# Designing a minibinder for ribosomal protein uL14c

The target is large ribosomal subunit protein uL14c from Petrosaviidae.

Target sequence: MIQSYTLLNAADNSGAQKLMCINMRNGSIGSILVSVIKKSFLIFKKSEMLSTIIIRTRKEFKRKNGIIIKYDDNAVIVIDKKGNPKGSRIFGAIAQEFRKSSLSKIISLTNEII

Starting binder: DDDTDKDGIRYFENNPVRLRMKKRPDVLSIRFEREGYPSFTVYFKSEEHFDRVASALKEVAKRKGLPKSVDSIDYDQ

Backbone model:
């Protein structure tokens, strides 16, 4: 479960490394949230606020076919105001539920869909 | 090459994974582990569903050639 002040891994090559969620309660995969930079490469300001999308959560979630999936981390990717990813590559697995969202551009950047 | 995909699970295409399967009366799970990447675990509600997915993953593990999708399968009892 992703709540306010949850630490998040950046799972892209945007330059962000660690972020903290500031405006979400009970966030789920596919939710767009505002996060604060906690660790990054130099292209971001210290404590800069960014729009991000949740791609993995440690909270168990159930698919309609009855299976339950649990990831070992809370991960996001950085997006711009239009919803386009800032990075060009996504690391690790991404939930197949993204295929049904308007954010299909995210699918094109990943090699692993679960 | 869609054997695991029909149950909403898709194996990794770039780096092989190690699978840890747990088949007990109280839990049916497959854990997908890969060096340098976060792991994840899939839990099943029925033994039939577990067996179907496990069989598909075993078939993927037998494939020869590159890239190799499954490195090993361990049973955790």
């Amino acid at each position: 479960m992703i709540q306010s002040y949850t630490l998040l891994n950046a799972a892209d090559n945007s330059g962000a490394q660690k972020l903290m969620c500031i405006n979400m309660r009970n966030g789920s995969i596919g939710s767009i949230l505002v996060s604060v930079i906690k660790k990054s490469f130099l292209i971001f300001k210290k404590s800069e606020m960014l729009s991000t999308i949740i791609i993995r959560t440690r909270k168990e979630f159930k698919r309609k076919n009855g299976i339950i999936i649990k990831y070992d981390d809370n991960a996001v990717i950085v997006i711009d105001k239009k919803g386009n990813p800032k990075g060009s590559r996504i690391f690790g697995a991404i939930a197949q539920e993204f295929r049904k969202s308007s954010l299909s551009k995210i699918i094109s950047l990943t090699n692993e869909i679960i | 090459d869609d054997d695991t995909d029909k149950d909403g699970i898709r194996y990794f295409e770039n780096n092989p994974v190690r699978l840890r399967m747990k088949k007990r009366p109280d839990v049916l799970s497959i854990r997908f582990e890969r060096e340098g990447y976060p792991s994840f675990t899939v839990y099943f509600k029925s033994e039939e569903h577990f067996d179907r997915v496990a069989s598909a993953l075993k078939e993927v593990a037998k494939r020869k050639g590159l890239p190799k999708s499954v490195d090993s399968i361990d049973y955790d009892q």

Every structure and every effect on binding described here comes from computation rather than experiment.

## The binder's first helix and third strand

Design 1 changes Asp7 to Thr in the first helix of the starting binder, which has no reliable placement on the target and so no contacts to assign. Predicted binding strength is about level with the start. The placement remains uncertain, and Asp7 stays.

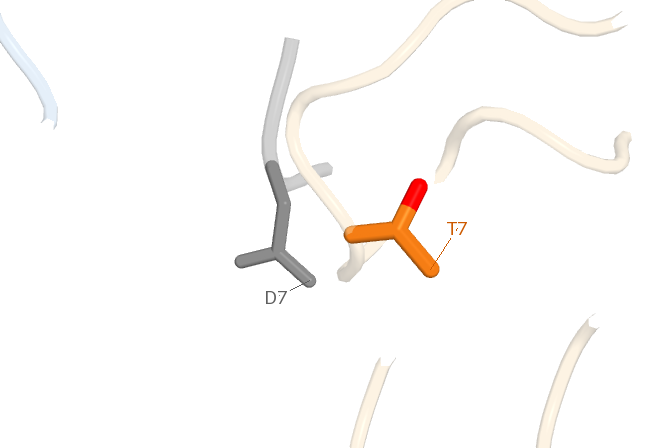
Binder Asp7 to Thr, with the old side chain in gray and the new in orange; target residues, blue in close-ups, are too distant to appear. Throughout, dashed lines are the polar contacts of just the one model drawn; the discussion ignores those that don't recur across predictions.

Design 2 changes Tyr43 to Phe, removing a hydroxyl from the binder's third strand, again without known contacts. The modelled interaction keeps roughly the strength of the running best. No dependable pose emerges, and Tyr43 stays.

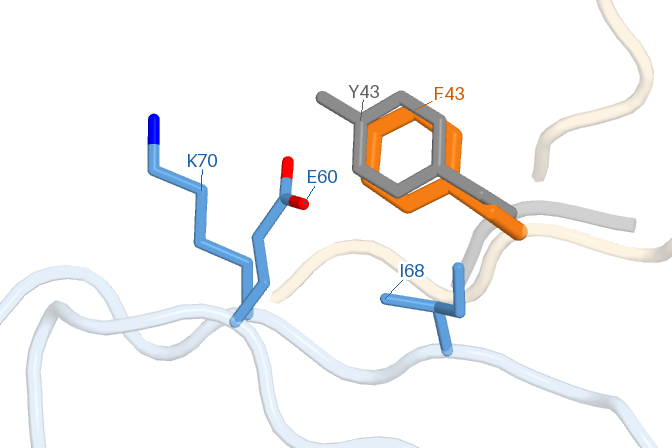
Binder Tyr43 to Phe, with target Glu60, Ile68 and Lys70.

Design 3 changes Thr4 to Ser, trimming a methyl group from the first helix of the still unplaced binder. This variant is predicted to bind far more tightly and becomes the running best. It now adopts a defined pose, although Ser4 has no lasting contact with the target, so its contacts do not explain the gain.

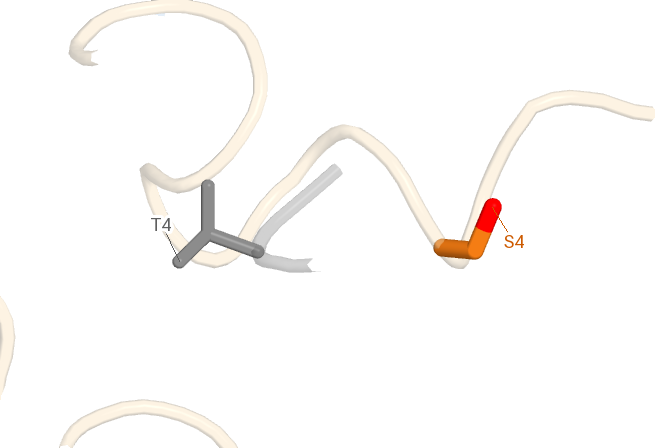
Binder Thr4 to Ser, with no target residue near enough to draw.

## Around target Asp72, Arg63 and Glu112

Design 4 changes Ser39 to Gly in a binder loop whose backbone hydrogen-bonds to that of target Asp72. With this substitution alone, the binder is expected to fall far short of the running best. Gly39 adds a hydrogen bond to Asp72, but the pose shifts: binder Phe12 meets target Glu112, while binder Tyr11 and Asn15 lose their hydrogen bonds to target Glu112 and Asn111, respectively. These losses may outweigh the local gain.

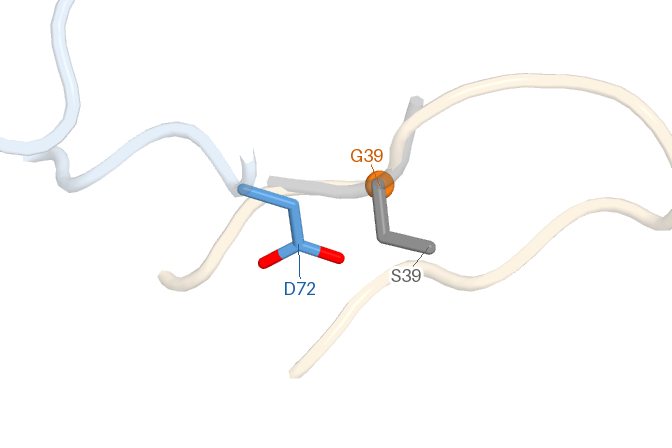
Binder Ser39 to Gly, with target Asp72.

Design 5 changes binder Lys6 to Gln, Arg34 to Val, Phe40 to His and Tyr43 to Phe. Lys6 touches target Arg63 and Gln96, Arg34 forms a salt bridge with target Glu112, Phe40 rests against target Tyr71, Ala93 and Ile114, and Tyr43 pairs with target Ile68. Computed binding strength is far lower than for the running best. The defined pose disappears. Removing a salt bridge and putting a polar ring on a hydrophobic patch are plausible causes, but neither is isolated.

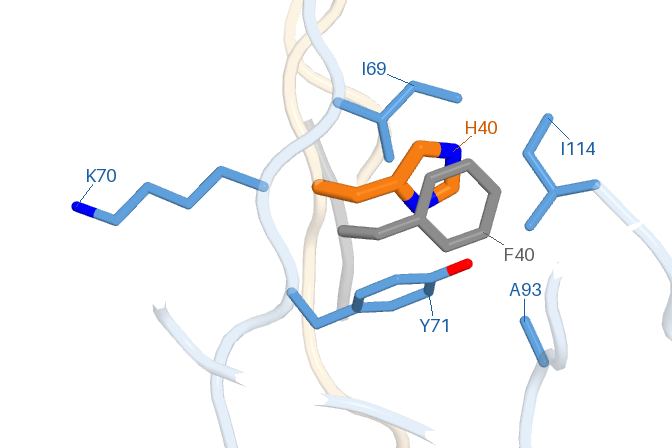
Binder Phe40 to His, overlaid on the earlier pose, with target Ile69, Lys70, Tyr71, Ala93 and Ile114.

Design 6 changes Lys6 to Arg in the binder's first helix, where the lysine lies against target Arg63 and Gln96 and its backbone hydrogen-bonds to Arg63. The predicted interaction loses strength against the running best. Arg6 finds no steady partner, and binder Tyr11 and Asn15 again lose their hydrogen bonds, although binder Tyr37 reaches target Gly92. Since the charge is unchanged, arginine's broader tip may be the poorer fit.

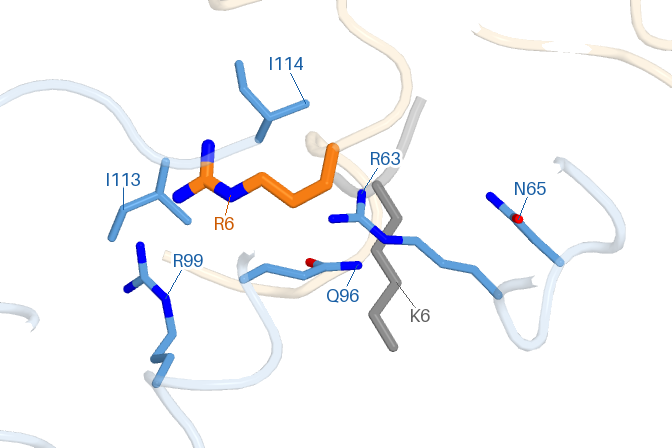
Binder Lys6 to Arg, with target residues including Arg63, Gln96 and Arg99.

Design 7 changes Asn15 to Arg in a binder loop. The asparagine hydrogen-bonds to the backbone of target Asn111 and touches target Glu112. The variant is predicted to bind much more loosely. Despite the acidic neighbor, Arg15 makes no stable contact, and binder Tyr11 loses its hydrogen bond to Glu112. The short amide probably suits this pose better than a long charged side chain.

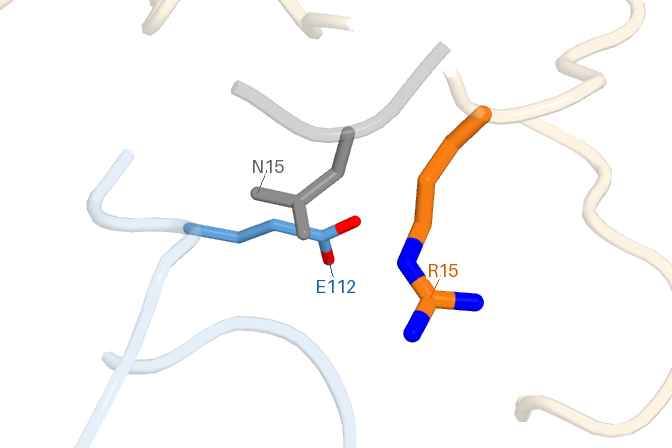
Binder Asn15 to Arg, with target Glu112.

Design 8 changes Asp1 to His at the binder's amino terminus, which only grazes target Lys100. With His1 included, the binder is expected to underperform the running best by a wide margin. His1 holds no contact. Binder Gly8 gains a hydrogen bond to target Arg63 and binder Phe12 meets target Glu112 and Ile114, but the binder's Tyr11 and Asn15 hydrogen bonds vanish. The contacts at position 1 do not explain this rearrangement.

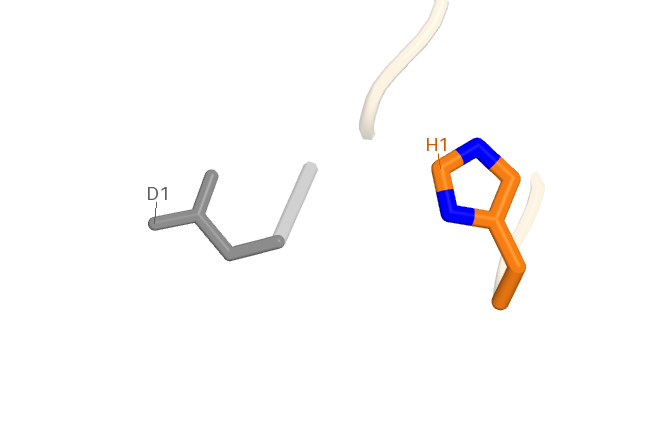
Binder Asp1 to His, with no target residue near enough to draw.

Design 9 changes binder Asp7 to Asn, Ser39 to Gly, Thr41 to Val and Lys45 to Leu. Asp7 brushes target Ile67, Ser39 and Thr41 pair with the backbones of target Asp72 and Lys70, and Lys45 touches target Gly66 near the like charge of target Lys62. Predicted binding strength is higher than for the running best, and all four substitutions carry forward.

In a shifted pose, Asn7 hydrogen-bonds to the target's Gln96 and Ile113 backbone and lies against its Ile113 and Ile114. Gly39 adds a hydrogen bond to Asp72, Val41 adds packing with Lys70, and Leu45 stays on Gly66 without the charge repulsion. Binder Asp3 gains a salt bridge to target Arg99, and binder Ser4 and Asn15 hydrogen-bond to target Arg63 and Glu112. Any of these may help. Both Gly39 and the loss of the earlier Tyr11 and Asn15 hydrogen bonds recur from design 4, suggesting that their cost depends on context.

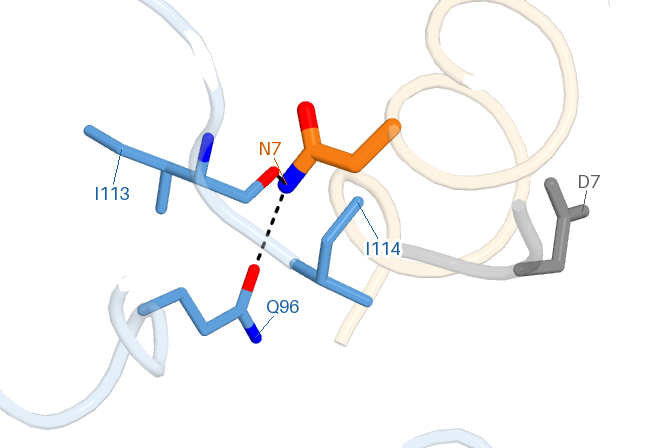
Binder Asp7 to Asn, with target Gln96, Ile113 and Ile114.

## The hydrophobic surface at target Ile67 and Ile114

Design 10 changes binder Asn7 to Ser, Phe40 to Gln, Val42 to Phe and Phe44 to Leu. Asn7 holds the contacts just described. Along the third strand, Phe40 covers target Tyr71 and Ile114, Val42 meets target Ile67 and Ile69, and Phe44 also meets Ile67. The modelled interaction loses much of its strength, and the binder can no longer be placed reliably. Added polarity at position 40 and bulk at 42 may spoil the hydrophobic fit, though the four effects cannot be separated.

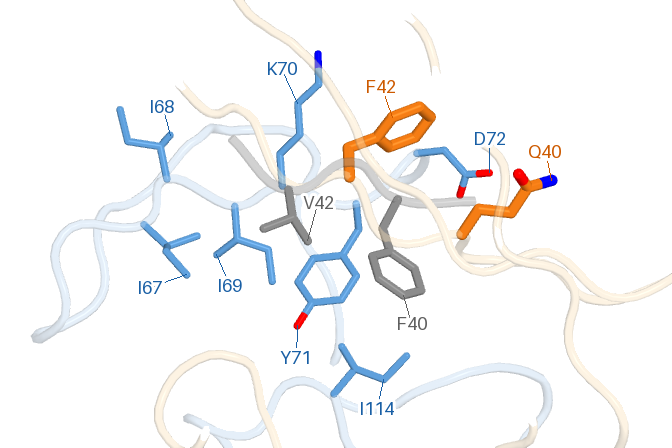
Binder Val42 to Phe and Phe40 to Gln, with target Ile67 through Asp72 and Ile114.

Design 11 changes binder Pro38 to Leu, Val42 to Pro, Phe44 to Tyr and His49 to Arg. Pro38 touches target Asp73, His49 touches target Asn65, and Val42 and Phe44 share target Ile67. The variant is predicted to bind far more loosely, and its pose is uncertain. Proline lacks a backbone amide hydrogen and often disrupts strands, making Pro42 a reasonable but unproven suspect.

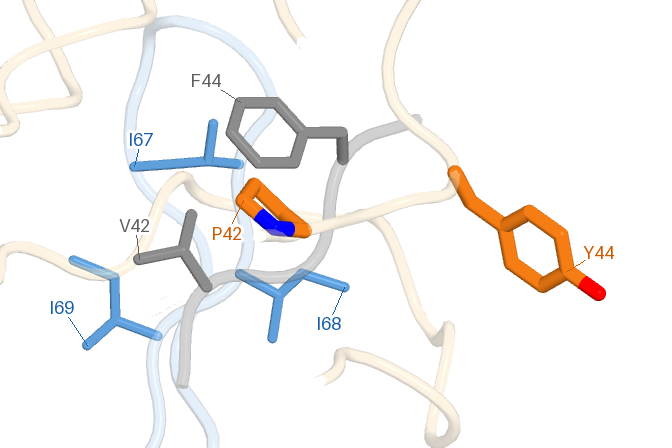
Binder Phe44 to Tyr and Val42 to Pro, overlaid on the earlier pose, with target Ile67, Ile68 and Ile69.

Design 12 changes Gly8 to Leu in the binder's first helix, at a position with no consistent target contact. With Leu8 included, the binder is expected to outbind the running best, and it takes that place. Leu8 reaches target Ile114, and binder Tyr11 and Phe40 settle against target Ala93. The added hydrophobic packing, perhaps with a steadier helix, appears to outweigh the hydrogen bonds lost from binder Asn7 to target Ile113 and from binder Asn15 to target Glu112.

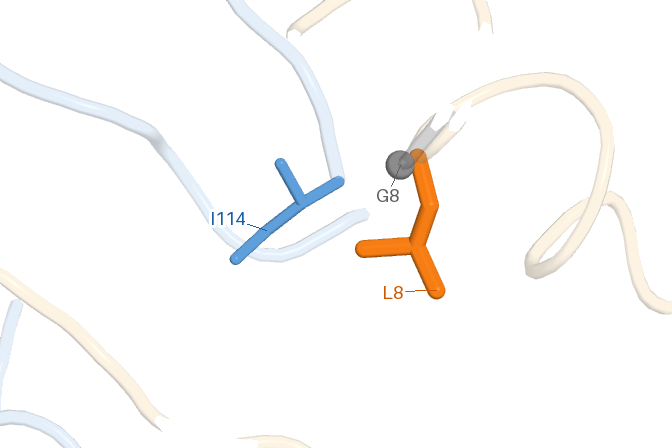
Binder Gly8 to Leu, with target Ile114.

## Around target Gly66, Phe91 and Asp72

Design 13 changes Leu45 to Asp in the binder loop lying against target Gly66. Computed binding strength is about level with the running best, so Leu45 stays. Asp45 keeps the same contact, which suggests that this site does not require a hydrophobic side chain.

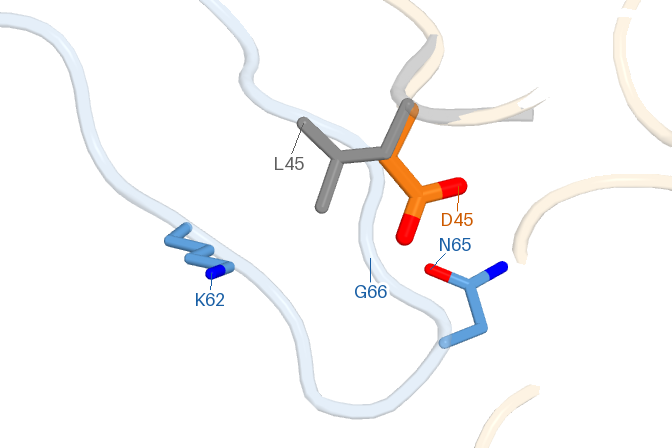
Binder Leu45 to Asp, with target Lys62, Asn65 and Gly66.

Design 14 changes Tyr37 to Phe in a binder loop resting on target Phe91 and Gly92. The predicted interaction keeps about the same strength, and Tyr37 stays. Phe37 touches both partners, so the ring probably matters more than the hydroxyl.

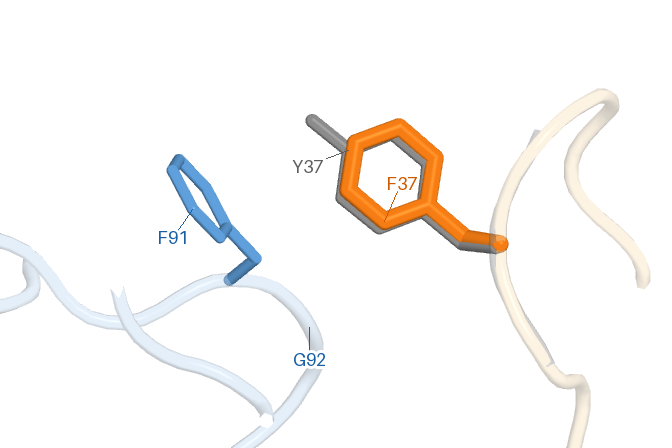
Binder Tyr37 to Phe, with target Phe91 and Gly92.

Design 15 changes Arg31 to Leu in the binder's second strand, where the arginine forms a salt bridge with target Asp72. The variant is predicted to bind much like the running best, which is retained. Leu31 has no stable target contact, implying that the salt bridge adds little, perhaps because water competes for both charges.

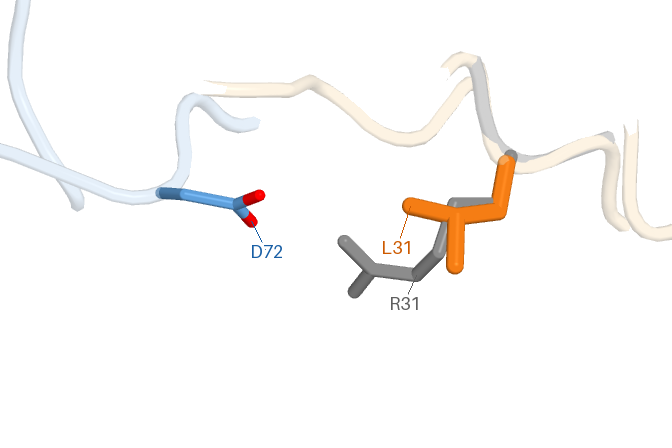
Binder Arg31 to Leu, with target Asp72.

Design 16 changes binder Ser4 to Thr, Asn7 to Asp, Gly39 to Ser and Leu45 to Lys, all starting residues. Ser4, Asn7 and Gly39 hydrogen-bond to target Arg63, Gln96 and Asp72, respectively, and Leu45 touches target Gly66. With these substitutions, the binder is expected to underperform the running best. Thr4 trades its hydrogen bond for contact with target Ile67, Asp7 only skims its neighbors, Ser39 keeps just the backbone pairing, and Lys45 again approaches target Lys62. Binder Asp2, Asp3 and Phe40 also lose contacts. Lost hydrogen bonds and renewed repulsion may share the blame.

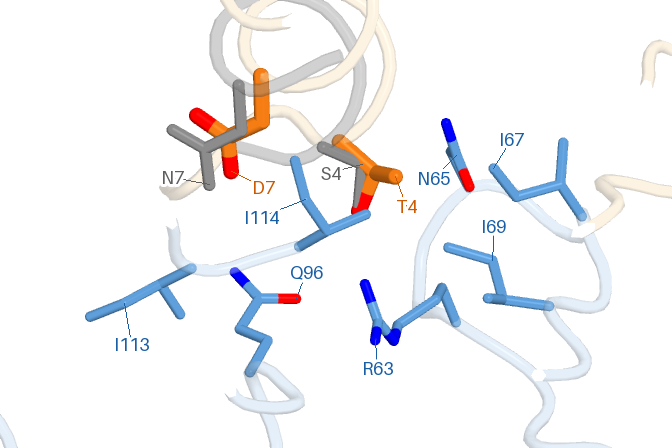
Binder Ser4 to Thr and Asn7 to Asp, with target residues including Arg63, Ile67, Gln96, Ile113 and Ile114.

Design 17 changes His49 to Asn in the binder's second helix, where the histidine leans on target Asn65. Predicted binding strength is roughly level with the running best, so His49 stays. Asn49 hydrogen-bonds to the Asn65 backbone, and the backbones of binder Leu45 and target Gly66 pair up. These bonds may merely offset the lost ring packing.

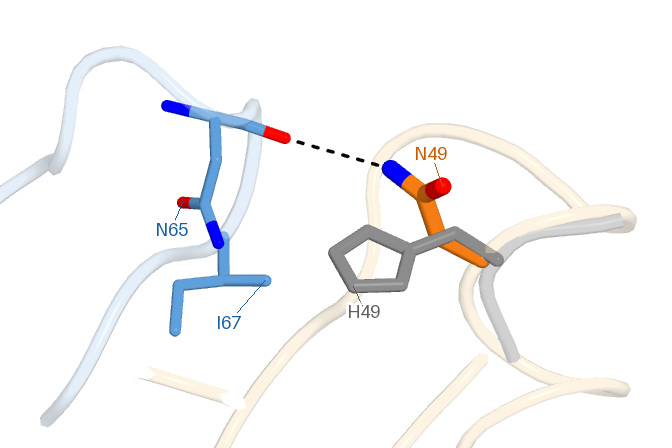
Binder His49 to Asn, with target Asn65 and Ile67.

## The whole interface

The best overall is design 12, carrying Ser4, Asn7, Leu8, Gly39, Val41 and Leu45. Its interface is confidently modelled, and its predicted binding is far stronger than that of the start.

Final binder: DDDSDKNLIRYFENNPVRLRMKKRPDVLSIRFEREGYPGFVVYFLSEEHFDRVASALKEVAKRKGLPKSVDSIDYDQ

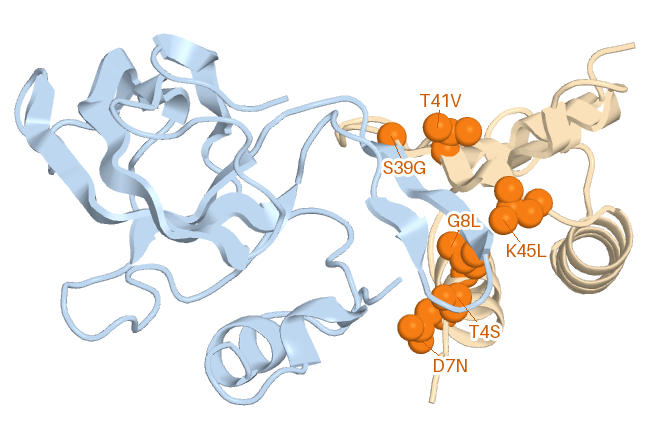
The final complex, with the target pale blue, the binder pale orange and side chains that differ from the start as orange spheres.

The predictions favor a binder whose backbone at positions 39, 41 and 43 pairs with target Asp72, Lys70 and Ile68, while hydrophobic side chains at 40, 42 and 44 cover target Tyr71, Ala93, Ile114 and Ile67. In the first helix, they favor a small serine at 4 near target Arg63 and a leucine at 8 against target Ile114, each supported by a single substitution. A neutral amide at 7 facing target Gln96, glycine at 39, valine at 41 and no positive charge at 45 are favored only as a group, and glycine at 39 alone is strongly disfavored.

Binder positions 31, 37, 45 and 49 tolerate the single substitutions tried. The predictions argue against histidine at 1 and arginine at 6 or 15, at least in the earlier pose, and against combinations that put polar residues, extra bulk or proline on the third strand's hydrophobic face.